Side-chain preferences at a minibinder interface with ScpB

The surface that the binder covers on ScpB, an SMC-Scp complex subunit from Acetilactobacillus jinshanensis, is a long, largely nonpolar stretch of helices and loops with a short segment of sheet at one end. The 72-residue minibinder lays two helices and their connecting loop along it. All structures and binding outcomes described here come from computer modelling rather than measurement.

Target sequence: MREDSLVITKCARVEGLLYVTGDTGLTVNQLVSVTSLSKNRIELSLKKLNQRFSNDDDCPFQLLNIHGRYQLITKKALNVDIQRYFKNTHTSILTSAALETLTIIAYNQPVTRIEVDDIRGVNSSVTIEKLLRQKLIKKAGRKKTLGNPIMFKTTDEFLNLFGLKNIKQLPKIKK

Starting binder: SLSEAIKKILEEGQKELKKAIEKLEELLKRANSDDENSVVDERTIFKVKKRIQELNRKIFKKAQEKVEEAQN

The two are predicted to dock like this:
Amino acid sequence: MREDSLVITKCARVEGLLYVTGDTGLTVNQLVSVTSLSKNRIELSLKKLNQRFSNDDDCPFQLLNIHGRYQLITKKALNVDIQRYFKNTHTSILTSAALETLTIIAYNQPVTRIEVDDIRGVNSSVTIEKLLRQKLIKKAGRKKTLGNPIMFKTTDEFLNLFGLKNIKQLPKIKK
Amino acid sequence: SLSEAIKKILEEGQKELKKAIEKLEELLKRANSDDENSVVDERTIFKVKKRIQELNRKIFKKAQEKVEEAQN
């Protein structure tokens, strides 16, 4: 009988459980307990999964066994891509001046340095330059007032700092 | 003052944030290791990244409250 007739296979059940448990993984006994499959069925499913992962260059996964605990992980060949992805994660701790300035910009954008300074009571030029270099803010045109000062707004990298898709997910400040 | 309030918020939050960042740096270093037994689940890396983002959100939310008070 075909295993693809809208019923999930034993191998797929095991793979799914290893996916969900992530870095914790599962022992054979835990897999037996959860699935009610026999130990022999679980061990066969793990063997089949390992063979499929190892023999298929289009499969990004491998099966890791550390002292009888099985985990579903990515192949080492992906490490370059994974390193590049996480290299762009903002991991610096903001100074208090940077946090203050960034918060003011986020909730008043588009905003000039002078407007930020008015709220802070101190000069923000150095802090704004730092935030620009960190790509947490960007220039947002010039205000039509005396001197045509540059305005600033937050960036997509700012959203990445909080794991957000858009600025609307932050609480709004009334003007 | 607003600066004093922001400094306190950061001081209260940065211990956990430092820990999470150090954990992430450790995991990325292990993922780049040539040691065959130095294996890291990328989902653990994602979990720590999400924790860092959550901690930043908590700090920022408190900072936003103080900025709102200062503007009023």

Substitutions always refer to the binder. Each variant is made from, and compared with, the working design, the best so far.

1. Given F60E, the model would expect greatly diminished binding. In the second helix, F60 lies among target T103, Y107, F158, F162 and L170. Glutamate yields no reliable bound arrangement, probably because burying a charge in this hydrophobic pocket is costly. F60 stays.

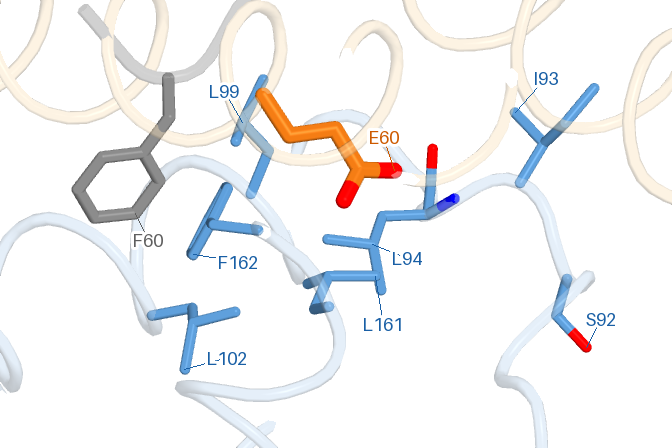
F60E overlaid on the earlier pose near target L99, L102 and F162, with the old side chain gray, the new one orange and target residues blue. Dashes in these pictures mark polar contacts in a single prediction; a bond that most other predictions lack is treated as absent in the text.

2. The predicted effect of E42L on binding is positive. Early in the second helix, glutamate hydrogen-bonds to target T74 and touches I82. Leucine gives up that bonding and rests against L78 and I82, while binder F46 also reaches I82. Nonpolar contact appears to be worth more here, and E42L enters the working design.

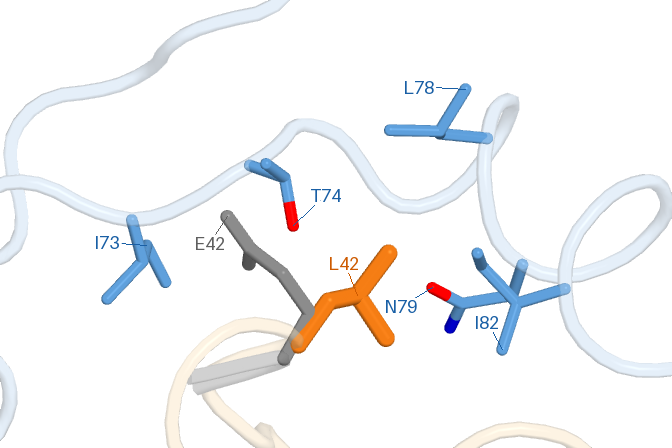
E42L beside target T74, L78 and I82.

3. Consider K7S/L42S, which is predicted to weaken binding. Position 7, in the first helix, only grazes target S96 with either side chain. Serine 42 keeps target I82 but loses L78, and binder F46 also leaves I82. The smaller nonpolar cluster is the likelier cause, although the substitutions are not separated. Neither is kept.

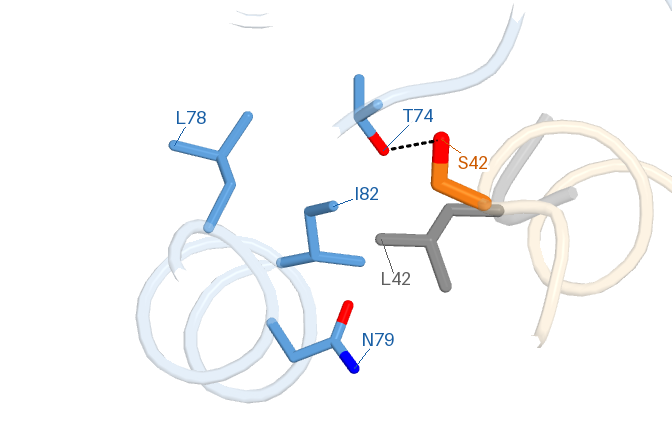
L42S beside target L78 and I82.

4. With L17I/Q53E, the model expects diminished binding. In the first helix, residue 17 moves from target I93 to T95. In the second, Q53 hydrogen-bonds to the backbone of target N160 and touches F162 and G163, whereas glutamate meets only S92. Its inability to donate a hydrogen bond may contribute, and the pair is discarded.

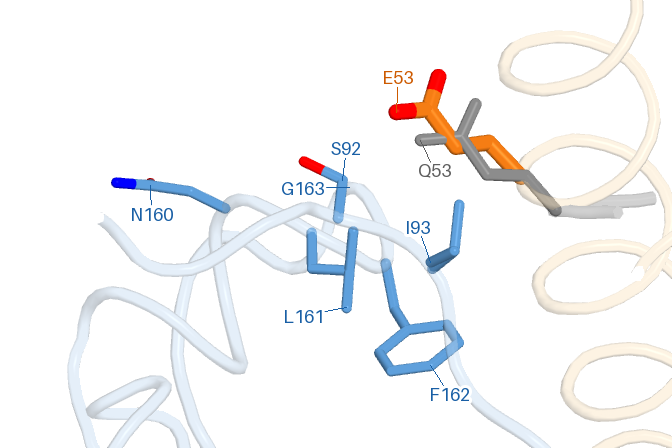
Q53E near target S92, N160, F162 and G163.

5. The computed effect of L2R/K49R on binding is negative. L2 lies against target E100, but arginine finds no lasting partner, and nearby binder I6 loses target S96 and L99. Arginine 49, in the second helix, retains target F86 without lysine's hydrogen bond to Y85. A loosened first helix is one possible explanation. Both substitutions are dropped.

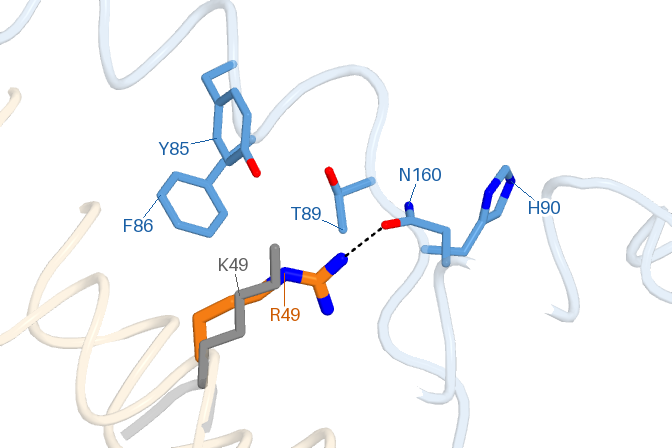
K49R beside target Y85 and F86.

6. Next is T44N, which leaves predicted binding about the same. Threonine, early in the second helix, hydrogen-bonds to target D23, while asparagine simply touches it. That bond therefore seems dispensable, though the working design retains T44.

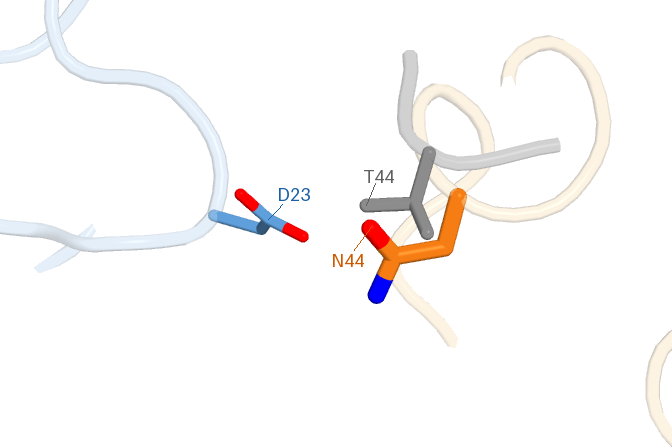
T44N beside target D23.

7. Given K49H/Q64A, the model would expect improved binding. Histidine keeps target F86 and forgoes the bond to Y85. Alanine, late in the second helix, keeps target Y107 but loses I173, while binder I45 gains target I82. Shorter side chains may settle more easily against these hydrophobic surfaces, but the contacts credit neither substitution alone. Both are carried forward.

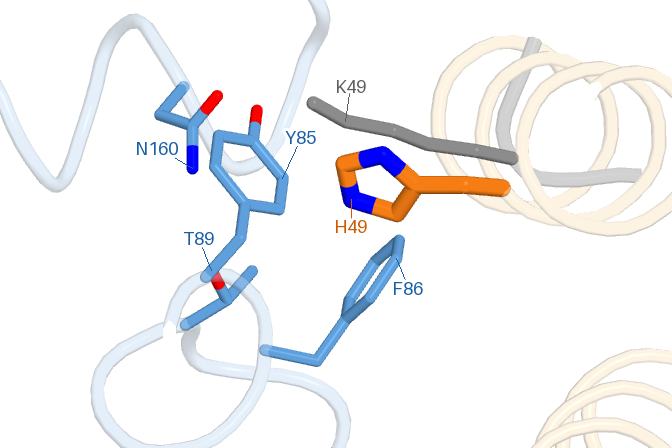
K49H near target Y85, F86 and T89.

8. The modelled effect of D41L/F60H on binding is strongly negative. In the loop, leucine retains target I73 and adds D23. Histidine 60 hydrogen-bonds to target T103 but loses A106, F158 and L170, and binder N56 loses its bond to the backbone of target L161. A polar ring plausibly suits this pocket poorly, although D41L may share responsibility. The variant is set aside.

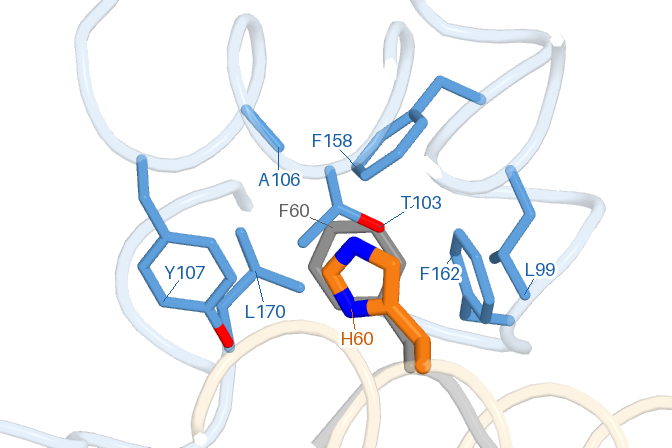
F60H among target T103, Y107, F158 and F162.

9. Turning to I21Y/D41N, predicted binding hardly changes. Tyrosine, in the first helix, adds target T91 to S92 and I93. Asparagine retains target I73, touches D23 and hydrogen-bonds to the target's Q71. Lost contacts from binder L42 and I45 may offset these gains, and the working design stands.

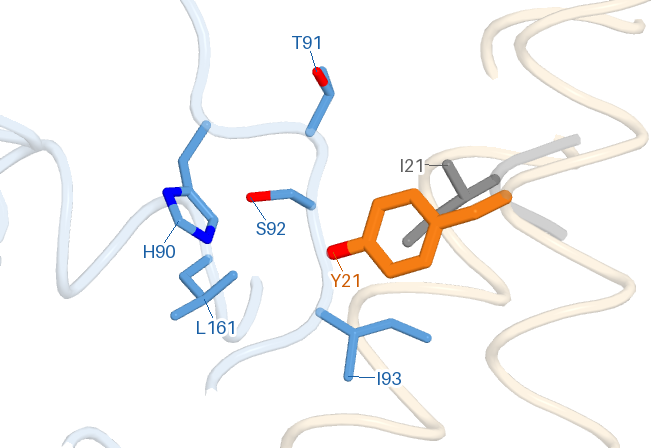
I21Y beside target T91, S92 and I93.

10. For L24F/F60L, the model expects improved binding. The larger ring at 24, in the first helix, keeps target F86 and reaches T91. Leucine 60 retains target T103, Y107 and F162 while giving up A106, F158 and L170, and binder R57 gains a hydrogen bond to the backbone of target G163. The pocket evidently accommodates a smaller nonpolar residue, but either substitution could supply the gain. Both join the working design.

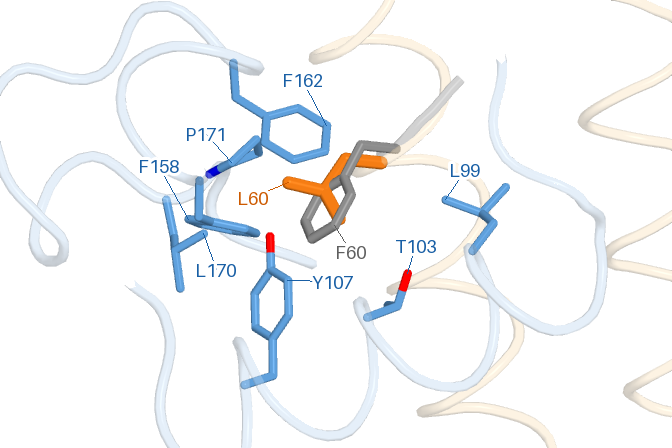
F60L among target T103, Y107 and F162.

11. The predicted effect of E68F on binding is essentially neutral. Near the end of the second helix, both side chains touch target I173 and K175. This edge of the interface seems indifferent to exchanging a charge for a ring, and E68 remains.

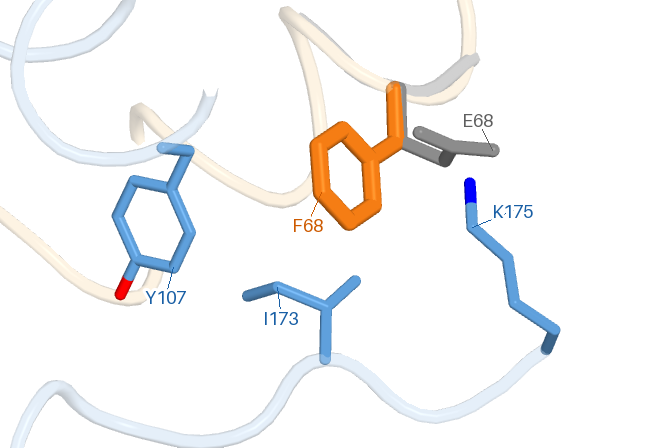
E68F beside target I173 and K175.

12. Consider N32D/S38T, which makes little difference to computed binding. Residue 32, ending the first helix, still touches target Q83. Loop residue 38 still bonds to target K76 through its backbone, which may explain the tolerance of a new side chain. The pair is not adopted.

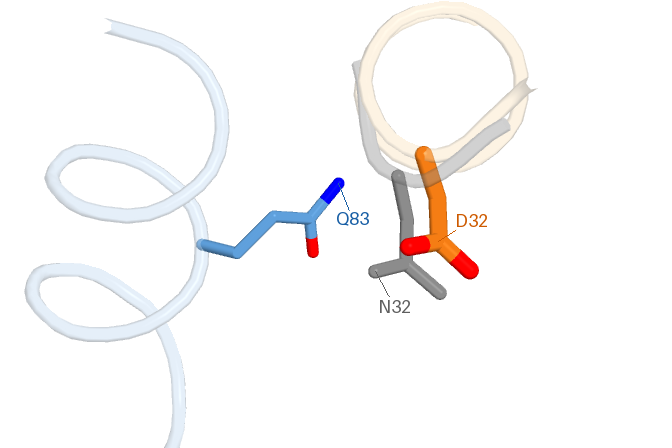
N32D beside target Q83.

13. Given I59W/A64S, the model would expect diminished binding. I59, in the second helix, rests against target L99, which tryptophan only brushes despite its size. Serine 64 touches target Y107 and I173, as alanine does in the working design. A poorly fitting ring or an added hydroxyl on a hydrophobic surface could be responsible. Neither is retained.

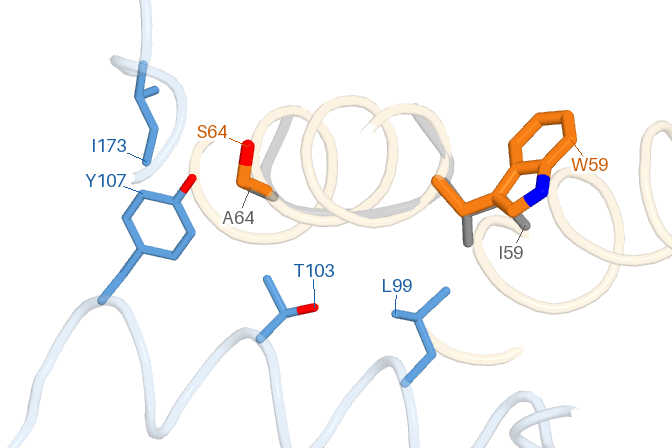
I59W/A64S near target L99, Y107 and I173.

14. The computed effect of Q14G/L60I on binding is strongly negative. Position 14, in the first helix, has only marginal target contact before and after. Isoleucine 60 keeps target F162 but exchanges T103 and Y107 for L99, and the binder shifts, displacing the contacts of its L2 and I6. Glycine may destabilize the helix, or isoleucine's branching near the backbone may fit the pocket badly. The working design is unchanged.

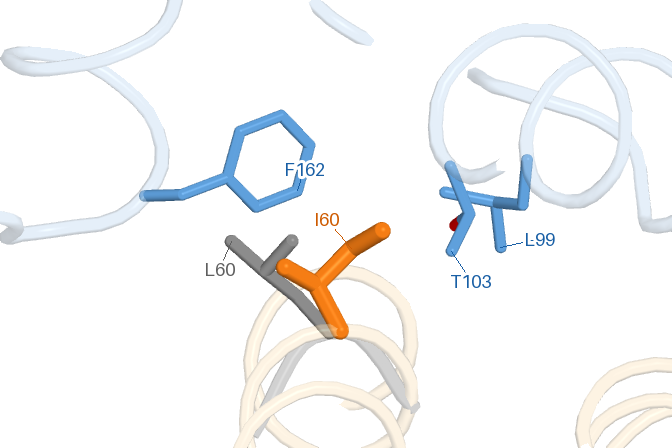
L60I near target L99, T103 and F162, with the old binder overlaid on the new pose.

15. Next, I21L/L42M leaves modelled binding about level. Leucine 21 keeps target T91 but loses I93, and methionine 42 keeps I82 but loses L78 and N79. Remaining large and nonpolar may be enough at both positions. I21 and L42 stay.

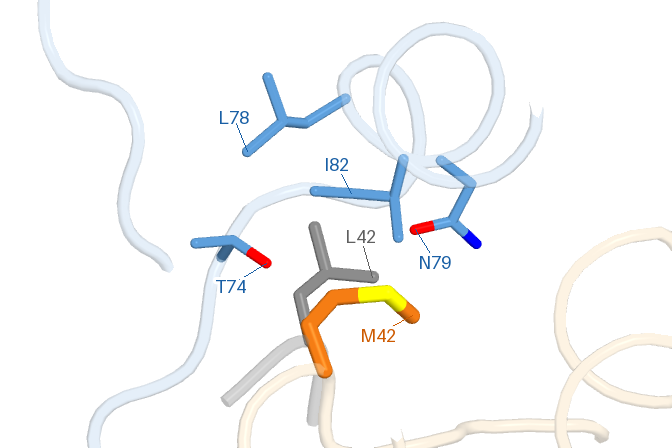
L42M beside target L78, N79 and I82.

16. With I59A/L60K, the model expects greatly diminished binding. No dependable complex emerges, so new contacts cannot be assigned. Alanine shortens the side chain that meets target L99, and lysine brings a charge to the site lined by T103, Y107 and F162. The latter echoes F60E, though I59A may contribute. Both are discarded.

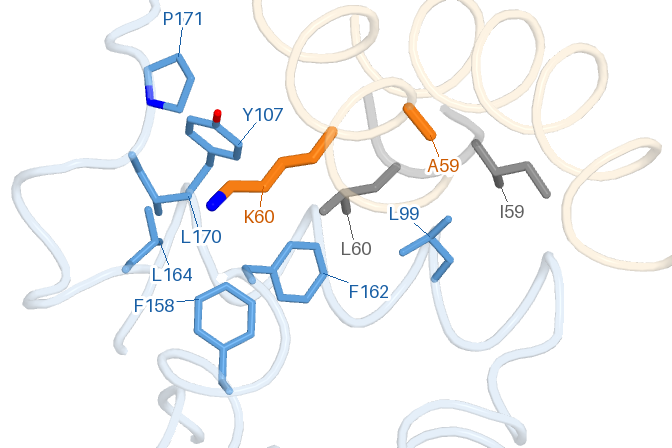
I59A/L60K near target L99, Y107 and F162.

The best design overall is variant 10, which carries L24F/E42L/K49H/F60L/Q64A and is predicted to bind far better than the starting binder, with a confidently modelled interface.

Final binder: SLSEAIKKILEEGQKELKKAIEKFEELLKRANSDDENSVVDLRTIFKVHKRIQELNRKILKKAAEKVEEAQN

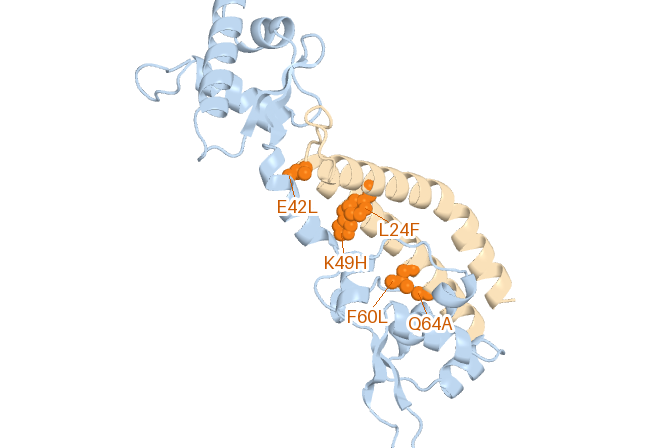
The final complex, with the target pale blue, the binder pale orange and side chains that differ from the start as orange spheres.

The predictions favor a binder that covers ScpB's hydrophobic patches with well-fitted nonpolar side chains. Binder position 60 appears most sensitive, accepting leucine or phenylalanine against target T103, Y107 and F162. Position 42 favors leucine, or comparably methionine, against target I82. F24, I45, F46 and H49 gather around target F86, while I59 meets L99 and the small A64 meets Y107, although the evidence at 24, 49, 59 and 64 comes only from paired substitutions. Polar side chains have a place at 53, 56 and 57, where glutamine, asparagine and arginine bond to the target backbone from N160 to G163. Binder positions 32, 38, 44 and 68 tolerate the replacements tried.

The predictions argue chiefly against charge at 60 and against glutamate at 42. With less certainty, because each comes paired with another substitution, they also disfavor histidine or isoleucine at 60, serine at 42, glutamate at 53, tryptophan or alanine at 59, arginine at 2 and glycine at 14.